User: The target is an archaeal Lrp/AsnC family transcriptional regulator. The site offers a strand edge with backbone groups to satisfy, flanked by both greasy and positively charged side chains. How does a minibinder cope with that mixture?

Target sequence: MQAFVLIGTEVGAEKEVLEELKRIESVKEAYIVYGIYDLLAKVIVKDTEELKNIVSNKIRQIERVRSTLTMIVAEGFTR

Starting binder: GRLDIDLYVYGSNEKARKFMRRVVKLIEKLLRAFKRRGRLTKEELEEFARKVREVAKELGIEEYEVEIDEDDEGVSITIEAEVSDNQ

Modelled complex:
Amino acid sequence: MQAFVLIGTEVGAEKEVLEELKRIESVKEAYIVYGIYDLLAKVIVKDTEELKNIVSNKIRQIERVRSTLTMIVAEGFTR
Amino acid sequence: GRLDIDLYVYGSNEKARKFMRRVVKLIEKLLRAFKRRGRLTKEELEEFARKVREVAKELGIEEYEVEIDEDDEGVSITIEAEVSDNQ
Repeated sequence: MQAFVLIGTEVGAEKEVLEELKRIESVKEAYIVYGIYDLLAKVIVKDTEELKNIVSNKIRQIERVRSTLTMIVAEGFTR
Repeated sequence: GRLDIDLYVYGSNEKARKFMRRVVKLIEKLLRAFKRRGRLTKEELEEFARKVREVAKELGIEEYEVEIDEDDEGVSITIEAEVSDNQ
């Protein structure tokens, strides 16, 4: 299953958070973006239980992360 | 404080998409308030939960849950909806 996590950080912490996201195996893509959120991460896991674990115990434990919004992918494709 | 939101919508039909769109707008409003003030009041959280439940009822979604937990570190919100044809 796939999910996207929108991440809000402390001002100026975007690059630090991006480096921490690289260390999480289930995070397959991550980007610094402009807008109300500061980063976008794509997570690939087996099920919702693993998703909740990765988000709660790894992504949310990153220093200077202030907010997250996790959304499960309903439909999509990649080239 | 922190604000962490889990939006777990199971289903890809039109009902699920409408629920997602409406709830995301509510989330954005809540996030803007959080970014402005660094915290949310109990009244704001209760109103948010009420509005999410109202959207579910308006769309005829029977299997849903909205949980809000507050602690010393911040606020955690979980929204789950199972929008399937066999309900």

Expert: Every structure and binding effect here is computed rather than measured. The 87-residue binder pairs its first strand with target Arg66, Thr68 and Thr70. Binder Asp4 and Asp6 form salt bridges with target Arg60, while the binder's first helix covers target Ile36, Tyr37, Leu69 and Met71. Each design changes the incumbent, the best binder so far, and is compared with it.

User: Summarise what Glu28Phe does to binding.

Expert: It enhances predicted binding. The glutamate, in the binder's first helix, only grazes target Ile36, whereas the phenylalanine rests against target Tyr37. An aromatic ring probably suits this largely nonpolar loop better than a charged carboxylate. This design becomes the incumbent.

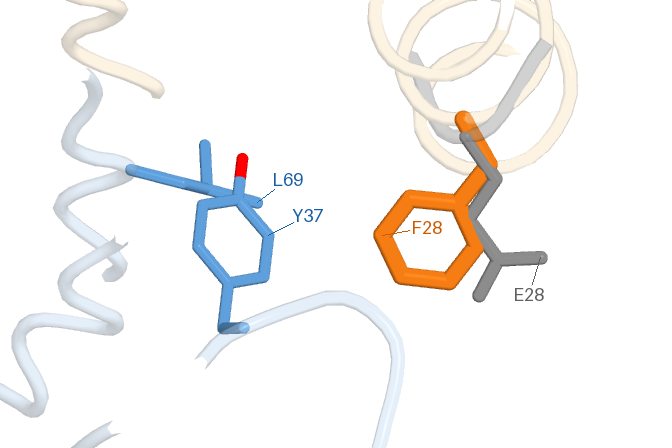
Glu28Phe beside target Tyr37 and Leu69, with the old side chain gray, the new one orange and target residues blue. Throughout, dashed lines are the polar contacts of just the one model drawn; the text counts only contacts that most of the models share.

User: If I drop Ile5Val, am I missing a better binder?

Expert: No, it is predicted to bind about the same. Valine keeps the backbone hydrogen bonds to target Thr68 and Thr70 and the packing against Leu69, though a backbone bond to target Arg60 goes. Both residues are beta-branched and hydrophobic, which may explain the tolerance. Ile5 stays.

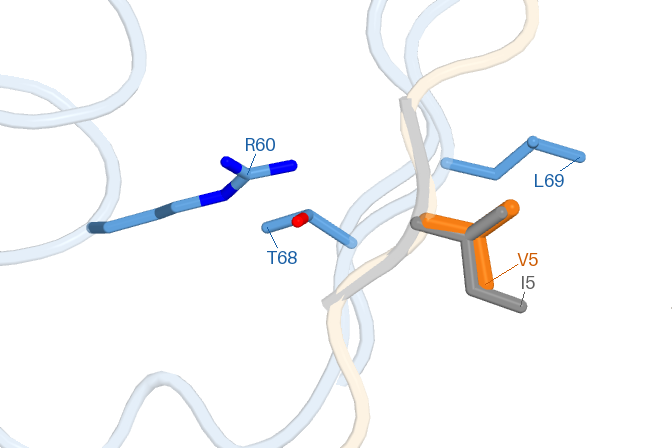
Ile5Val with target Arg60, Thr68 and Leu69.

User: If Ala33Ile were built, would it beat the incumbent?

Expert: Probably not; they are predicted to be even. Neither residue at this first-helix position makes lasting contact with the target, so the extra bulk adds no interface. Ala33 stays.

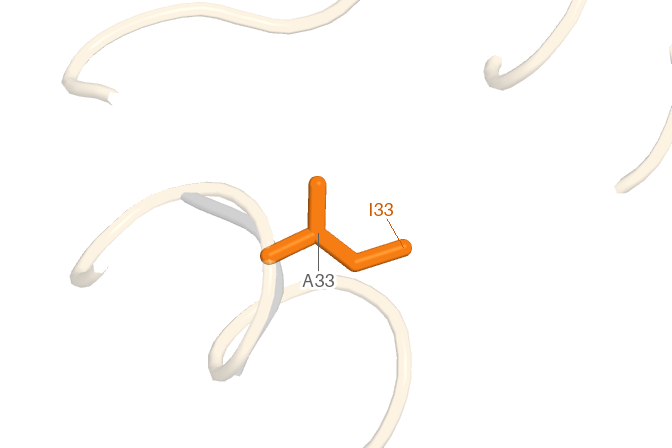
Ala33Ile, with no target residue near enough to draw.

User: What is the binding consequence of Glu43Arg?

Expert: Predicted binding is essentially unaltered. The charge reverses on the binder's second helix, where neither side chain engages the target, and the incumbent stands.

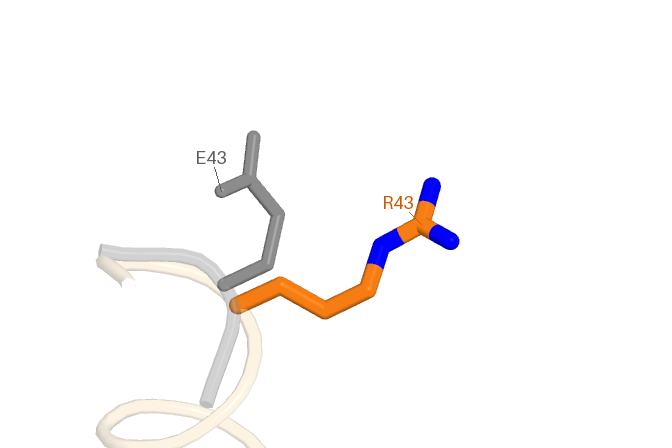
Glu43Arg, with no target residue in drawing range.

User: I'm tempted to drop Gln87Asn. Would I lose an improvement?

Expert: No, modelled binding is about the same. This shortens the amide side chain at the binder's tail, which has no settled contact with the target in either form. Gln87 stays.

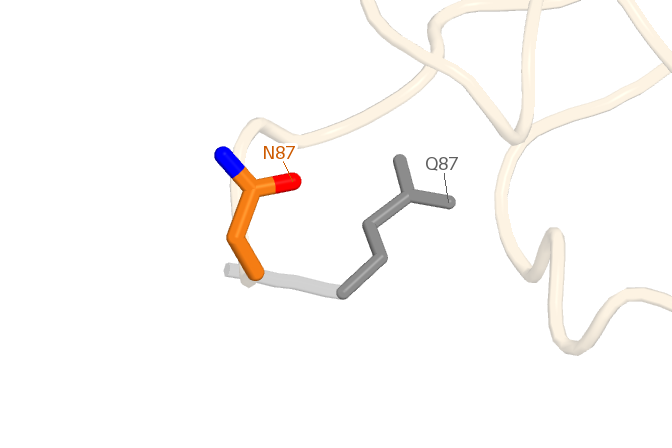
Gln87Asn, with the old binder laid onto the new pose and no target residue close enough to show.

User: Would Met20Gln/Val66Ile/Asp71Ser outdo the incumbent?

Expert: Most likely, yes; predicted binding improves. In the incumbent, Met20 on the first helix no longer holds a steady target contact, and glutamine there just brushes target Met71. Binder positions 66 and 71, on the second strand, stay out of the interface. Elsewhere, binder Tyr8 gains packing against target Leu51. These small shifts don't clearly explain the gain, and no single change can take the credit. All three carry forward.

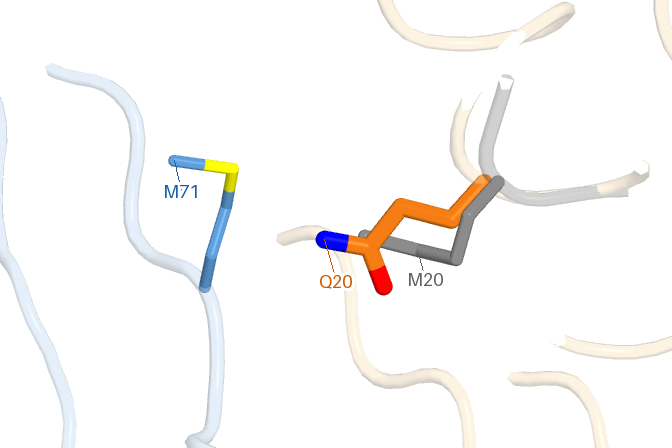
Met20Gln beside target Met71.

User: Sum up the effect of Asp4Gln.

Expert: Predicted binding is greatly reduced. Asp4, on the pairing strand, forms a salt bridge with target Arg60 and hydrogen bonds to the backbone and side chain of target Thr68. Glutamine hydrogen-bonds to target Ser56 and Arg60 instead, giving up the charge pair and the Thr68 bonds. Binder Arg2, Ile5 and Leu31 lose contacts too. A short carboxylate seems to fit here in a way a longer, neutral amide cannot. Asp4 stays.

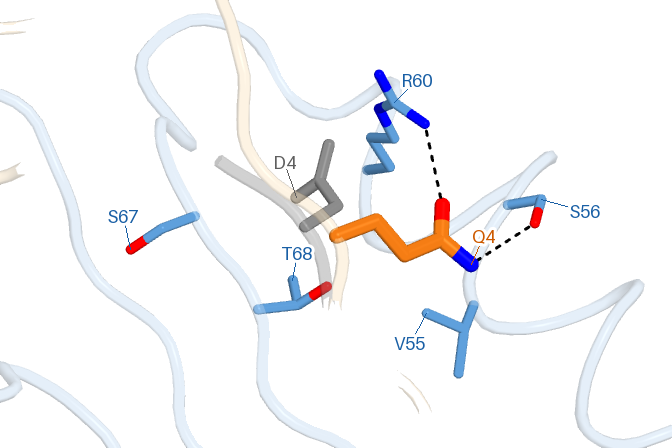
Asp4Gln with target Ser56, Arg60 and Thr68.

User: Would leaving out Asp6Ser mean missing a better binder?

Expert: No, leave it out; predicted binding declines. Asp6, on the same face of the strand as Asp4, makes a salt bridge with target Arg60 and a hydrogen bond to target Thr70. Serine offers only a hydrogen bond to Arg60, probably a weaker answer to its positive charge.

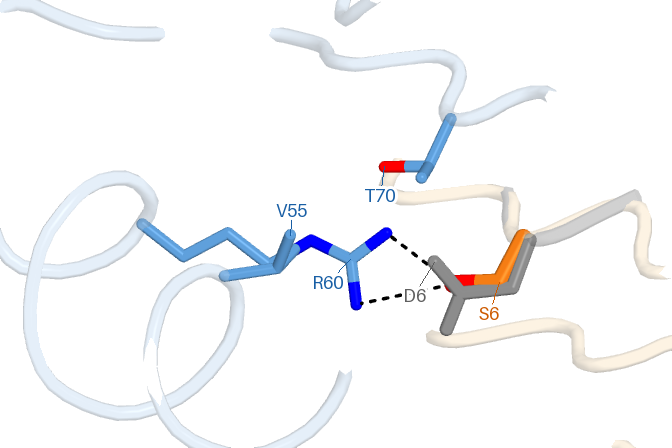
Asp6Ser with target Val55, Arg60 and Thr70.

User: Assuming Leu3Asp were made, would it beat the incumbent?

Expert: Probably not; it is predicted to fall far short. Aspartate keeps the backbone pairing with target Arg66 and Thr68 and adds contact with Ser67. Around it, contacts shift both ways: binder Tyr10 and Phe28 gain some, while Arg2, Ile5 and Leu31 lose some. Aspartate is a poor strand former and costly to shield from water, so it may seat this segment less well. Leu3 stays.

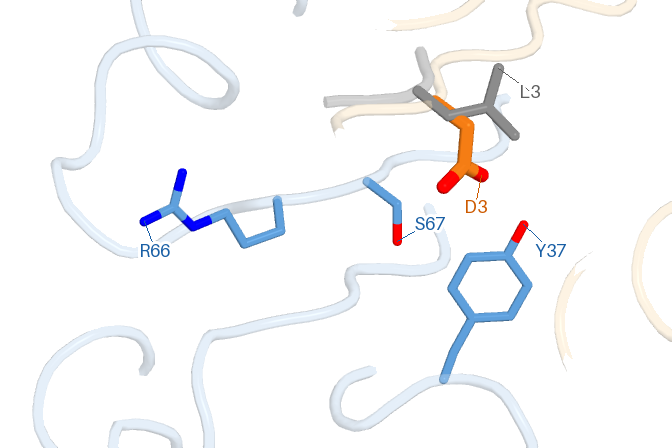
Leu3Asp with target Tyr37, Arg66 and Ser67.

User: And what does Leu3Asn do to binding?

Expert: It sharply reduces computed binding. The backbone pairing again survives, but binder Arg2 stops packing against target Arg60 and Val65, and binder Ile5 loses its bond to Arg60. Asparagine is neutral, so charge alone cannot explain both results at this position. Leucine's hydrophobic bulk or better strand preference is the likelier factor, and it stays.

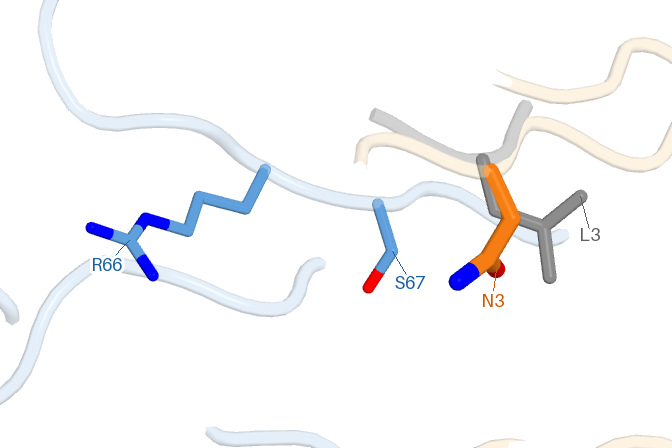
Leu3Asn with target Arg66 and Ser67.

User: Would I miss a gain by dropping Gly11Val?

Expert: No, drop it; binding is expected to weaken. The glycine, in the loop after the pairing strand, lightly touches target Ala74, and valine finds no stable contact. So small a difference explains little; the loop may need a backbone shape that glycine adopts more easily.

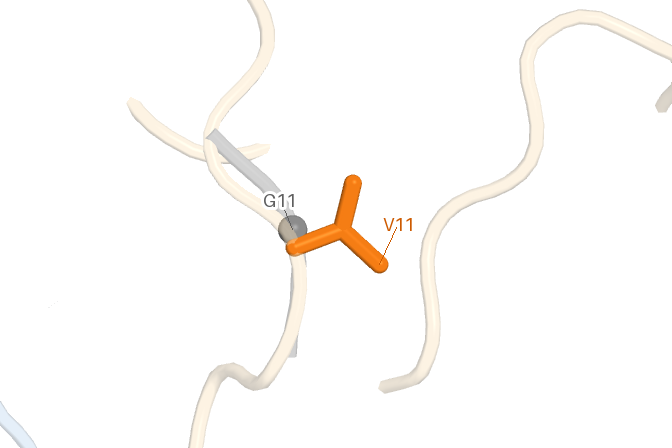
Gly11Val, with no target residue close enough to draw.

User: Would Arg2Thr/Leu7Glu/Ile27Leu bind better than the incumbent?

Expert: Probably not; the prediction is far worse. Threonine trades Arg2's hydrogen bonds to the backbone of target Arg60 and Val65 for packing against Arg66. Glu7 keeps the backbone pairing with target Thr70 but puts a charge in a formerly hydrophobic strand position. On the first helix, Leu27 only skims target Leu69, where isoleucine packed. Any of these could contribute, and none is kept.

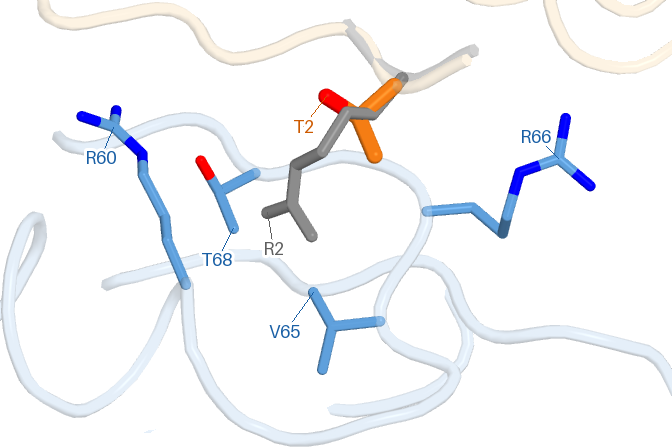
Arg2Thr with target Arg60, Val65 and Arg66.

User: Summarise the effect of Arg2Asn alone.

Expert: Predicted binding is about unchanged. Asparagine keeps the hydrogen bond to the backbone of target Val65, leaves Arg60 and leans on Arg66. Relief from having two arginines close together may offset the lost contacts. Arg2 stays, though it appears replaceable.

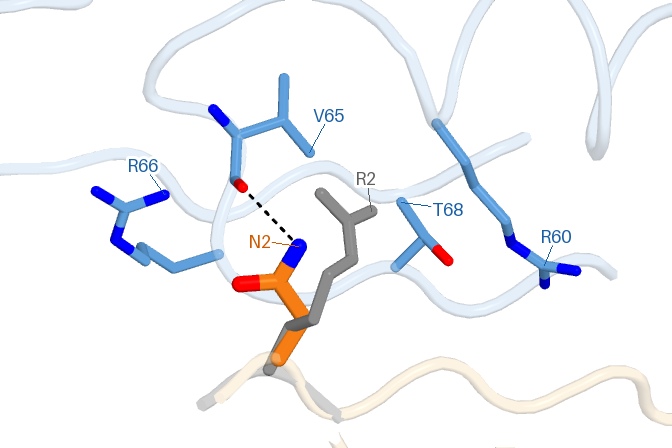
Arg2Asn with target Arg60, Val65 and Arg66.

User: I'm inclined to skip Ile5His/Val24Arg/Lys35Leu. Would that cost me a better binder?

Expert: No, skip it; modelled binding declines. His5 keeps isoleucine's strand contacts. On the first helix, Arg24 packs against target Met71, which valine hardly reached, while Leu35 loses lysine's hydrogen bond to the backbone of target Ile36. That loss, or polar groups beside target Leu69 and Met71, could be responsible, but the effects can't be separated.

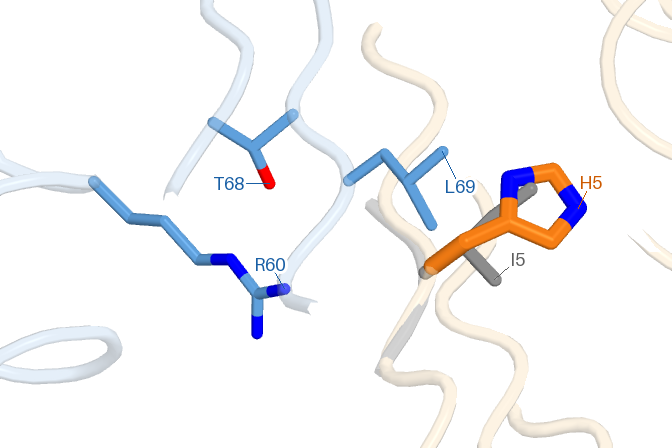
Ile5His with target Arg60, Thr68 and Leu69.

User: If built, would Asp4Val/Ile27Lys/Phe28Tyr overtake the incumbent?

Expert: Probably not; it is predicted to be much worse. The binder can't be placed reliably, so its new contacts are unknown. The changes remove the carboxylate that meets target Arg60, put a charge where binder Ile27 met target Leu69, and add a hydroxyl to the ring by target Tyr37. Asp4Gln makes the first a suspect, without isolating it. The incumbent stands.

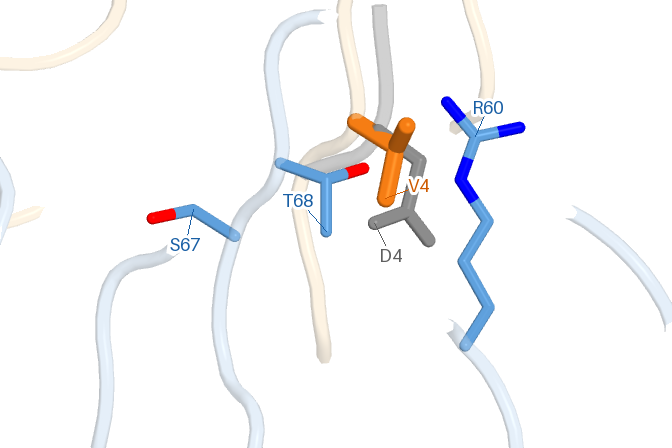
Asp4Val, laid onto the earlier design's pose, with target Arg60, Ser67 and Thr68.

User: What is the consequence of Leu3Thr/Asp4Ile/Tyr8Gln?

Expert: A large fall in predicted binding, again without a trustworthy bound arrangement. The pairing strand loses Leu3, the Asp4 carboxylate, and the ring that lay against target Leu51, Lys52, Thr70 and Ile72. Binder positions 3 and 4 are each sensitive to other changes, but their shares here are unknown. Nothing carries forward.

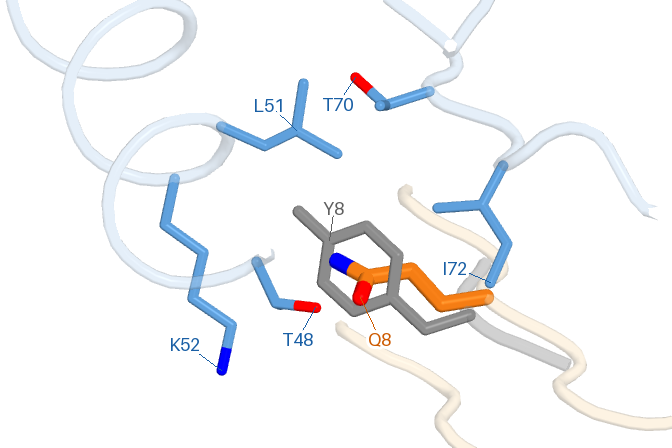
Tyr8Gln, laid onto the earlier design's pose, with target Leu51, Lys52, Thr70 and Ile72.

User: I'm tempted to drop Leu31Thr. Would I be missing a better binder?

Expert: Yes, keep it; it is predicted to bind better. Threonine preserves this first-helix position's packing against target Ile36 and Tyr37 and adds a hydrogen bond to Tyr37. Binder Phe28 now reaches target Leu6 and binder Lys35 settles against target Ile36, although binder Tyr8 leaves target Leu51. The smaller side chain may let the helix nestle closer while its hydroxyl finds a partner. This is the new incumbent.

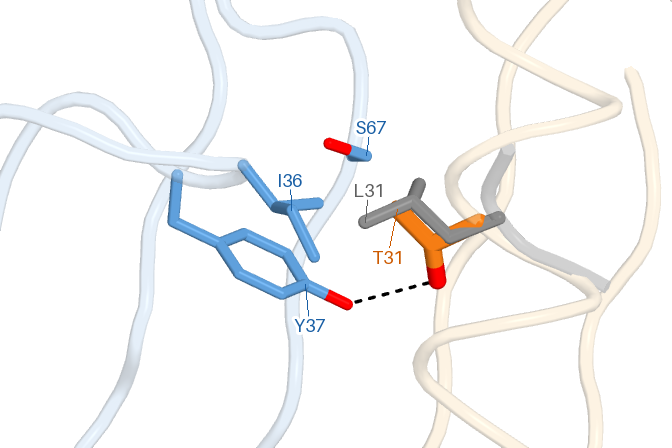
Leu31Thr with target Ile36, Tyr37 and Ser67.

User: Would Arg2Lys beat that design?

Expert: Probably not; they come out even in the predictions. Lysine keeps the hydrogen bond to the backbone of target Arg60, lets go of Val65 and rests on Arg66. As with asparagine, a partial set of contacts seems sufficient. Arg2 stays.

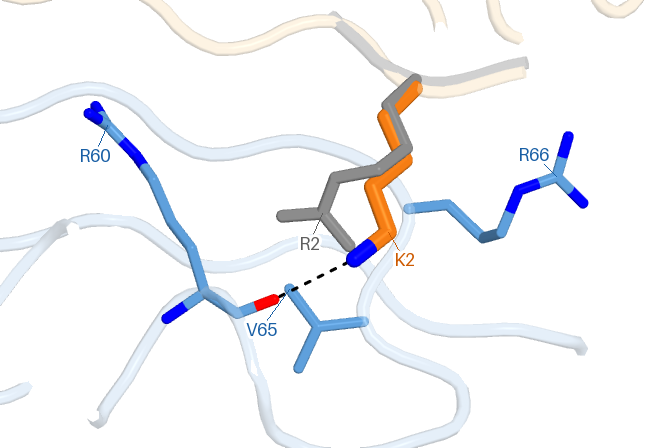
Arg2Lys with target Arg60, Val65 and Arg66.

User: Summarise how Tyr8Arg affects binding.

Expert: Computed binding is about the same. The tyrosine packs against target Lys52 and Ile72; arginine keeps the Ile72 contact but brings its positive charge near Lys52. Its long aliphatic stem may stand in for the ring, with water softening the repulsion. Tyr8 stays.

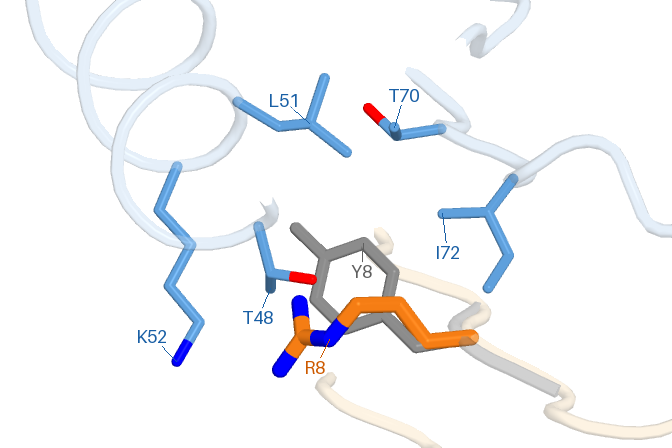
Tyr8Arg with target Lys52, Thr70 and Ile72.

User: Which design is best overall?

Expert: The one carrying Met20Gln/Glu28Phe/Leu31Thr/Val66Ile/Asp71Ser. It is predicted to bind far better than the start, with a confidently modelled interface.

Its sequence: GRLDIDLYVYGSNEKARKFQRRVVKLIFKLTRAFKRRGRLTKEELEEFARKVREVAKELGIEEYEIEIDESDEGVSITIEAEVSDNQ

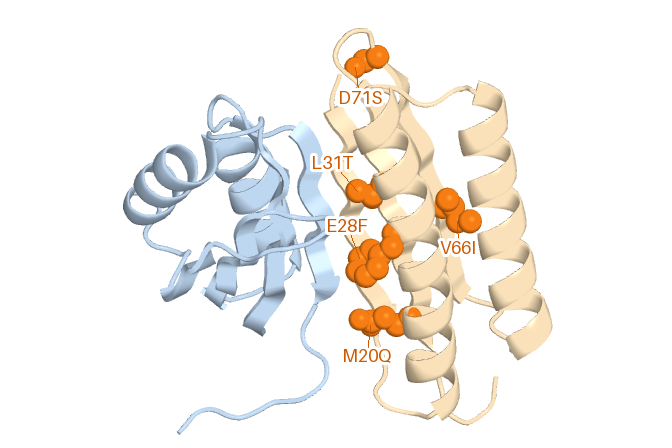
The whole final complex, with the target pale blue, the binder pale orange and side chains that differ from the start as orange spheres.

User: So what does this target want from a binder?

Expert: The predictions favor a strand whose positions 3, 5 and 7 pair with the backbone of target Arg66, Thr68 and Thr70, with aspartates at binder positions 4 and 6 meeting target Arg60. They favor leucine at binder position 3 and accept isoleucine or valine at 5. Position 2 tolerates asparagine or lysine, and position 8 tolerates arginine.

On the binder's first helix, they favor phenylalanine at 28 and a small hydrogen-bonding threonine at 31, both against target Ile36 and Tyr37. The best design also retains Ile27 against target Leu69 and Lys35 bonded to target Ile36, though neither is changed in isolation.

They argue against neutralising either of those aspartates, putting a short polar residue at binder position 3, or replacing the loop's Gly11 with valine. Single changes away from the interface, at binder positions 33, 43 and 87, bring no predicted gain.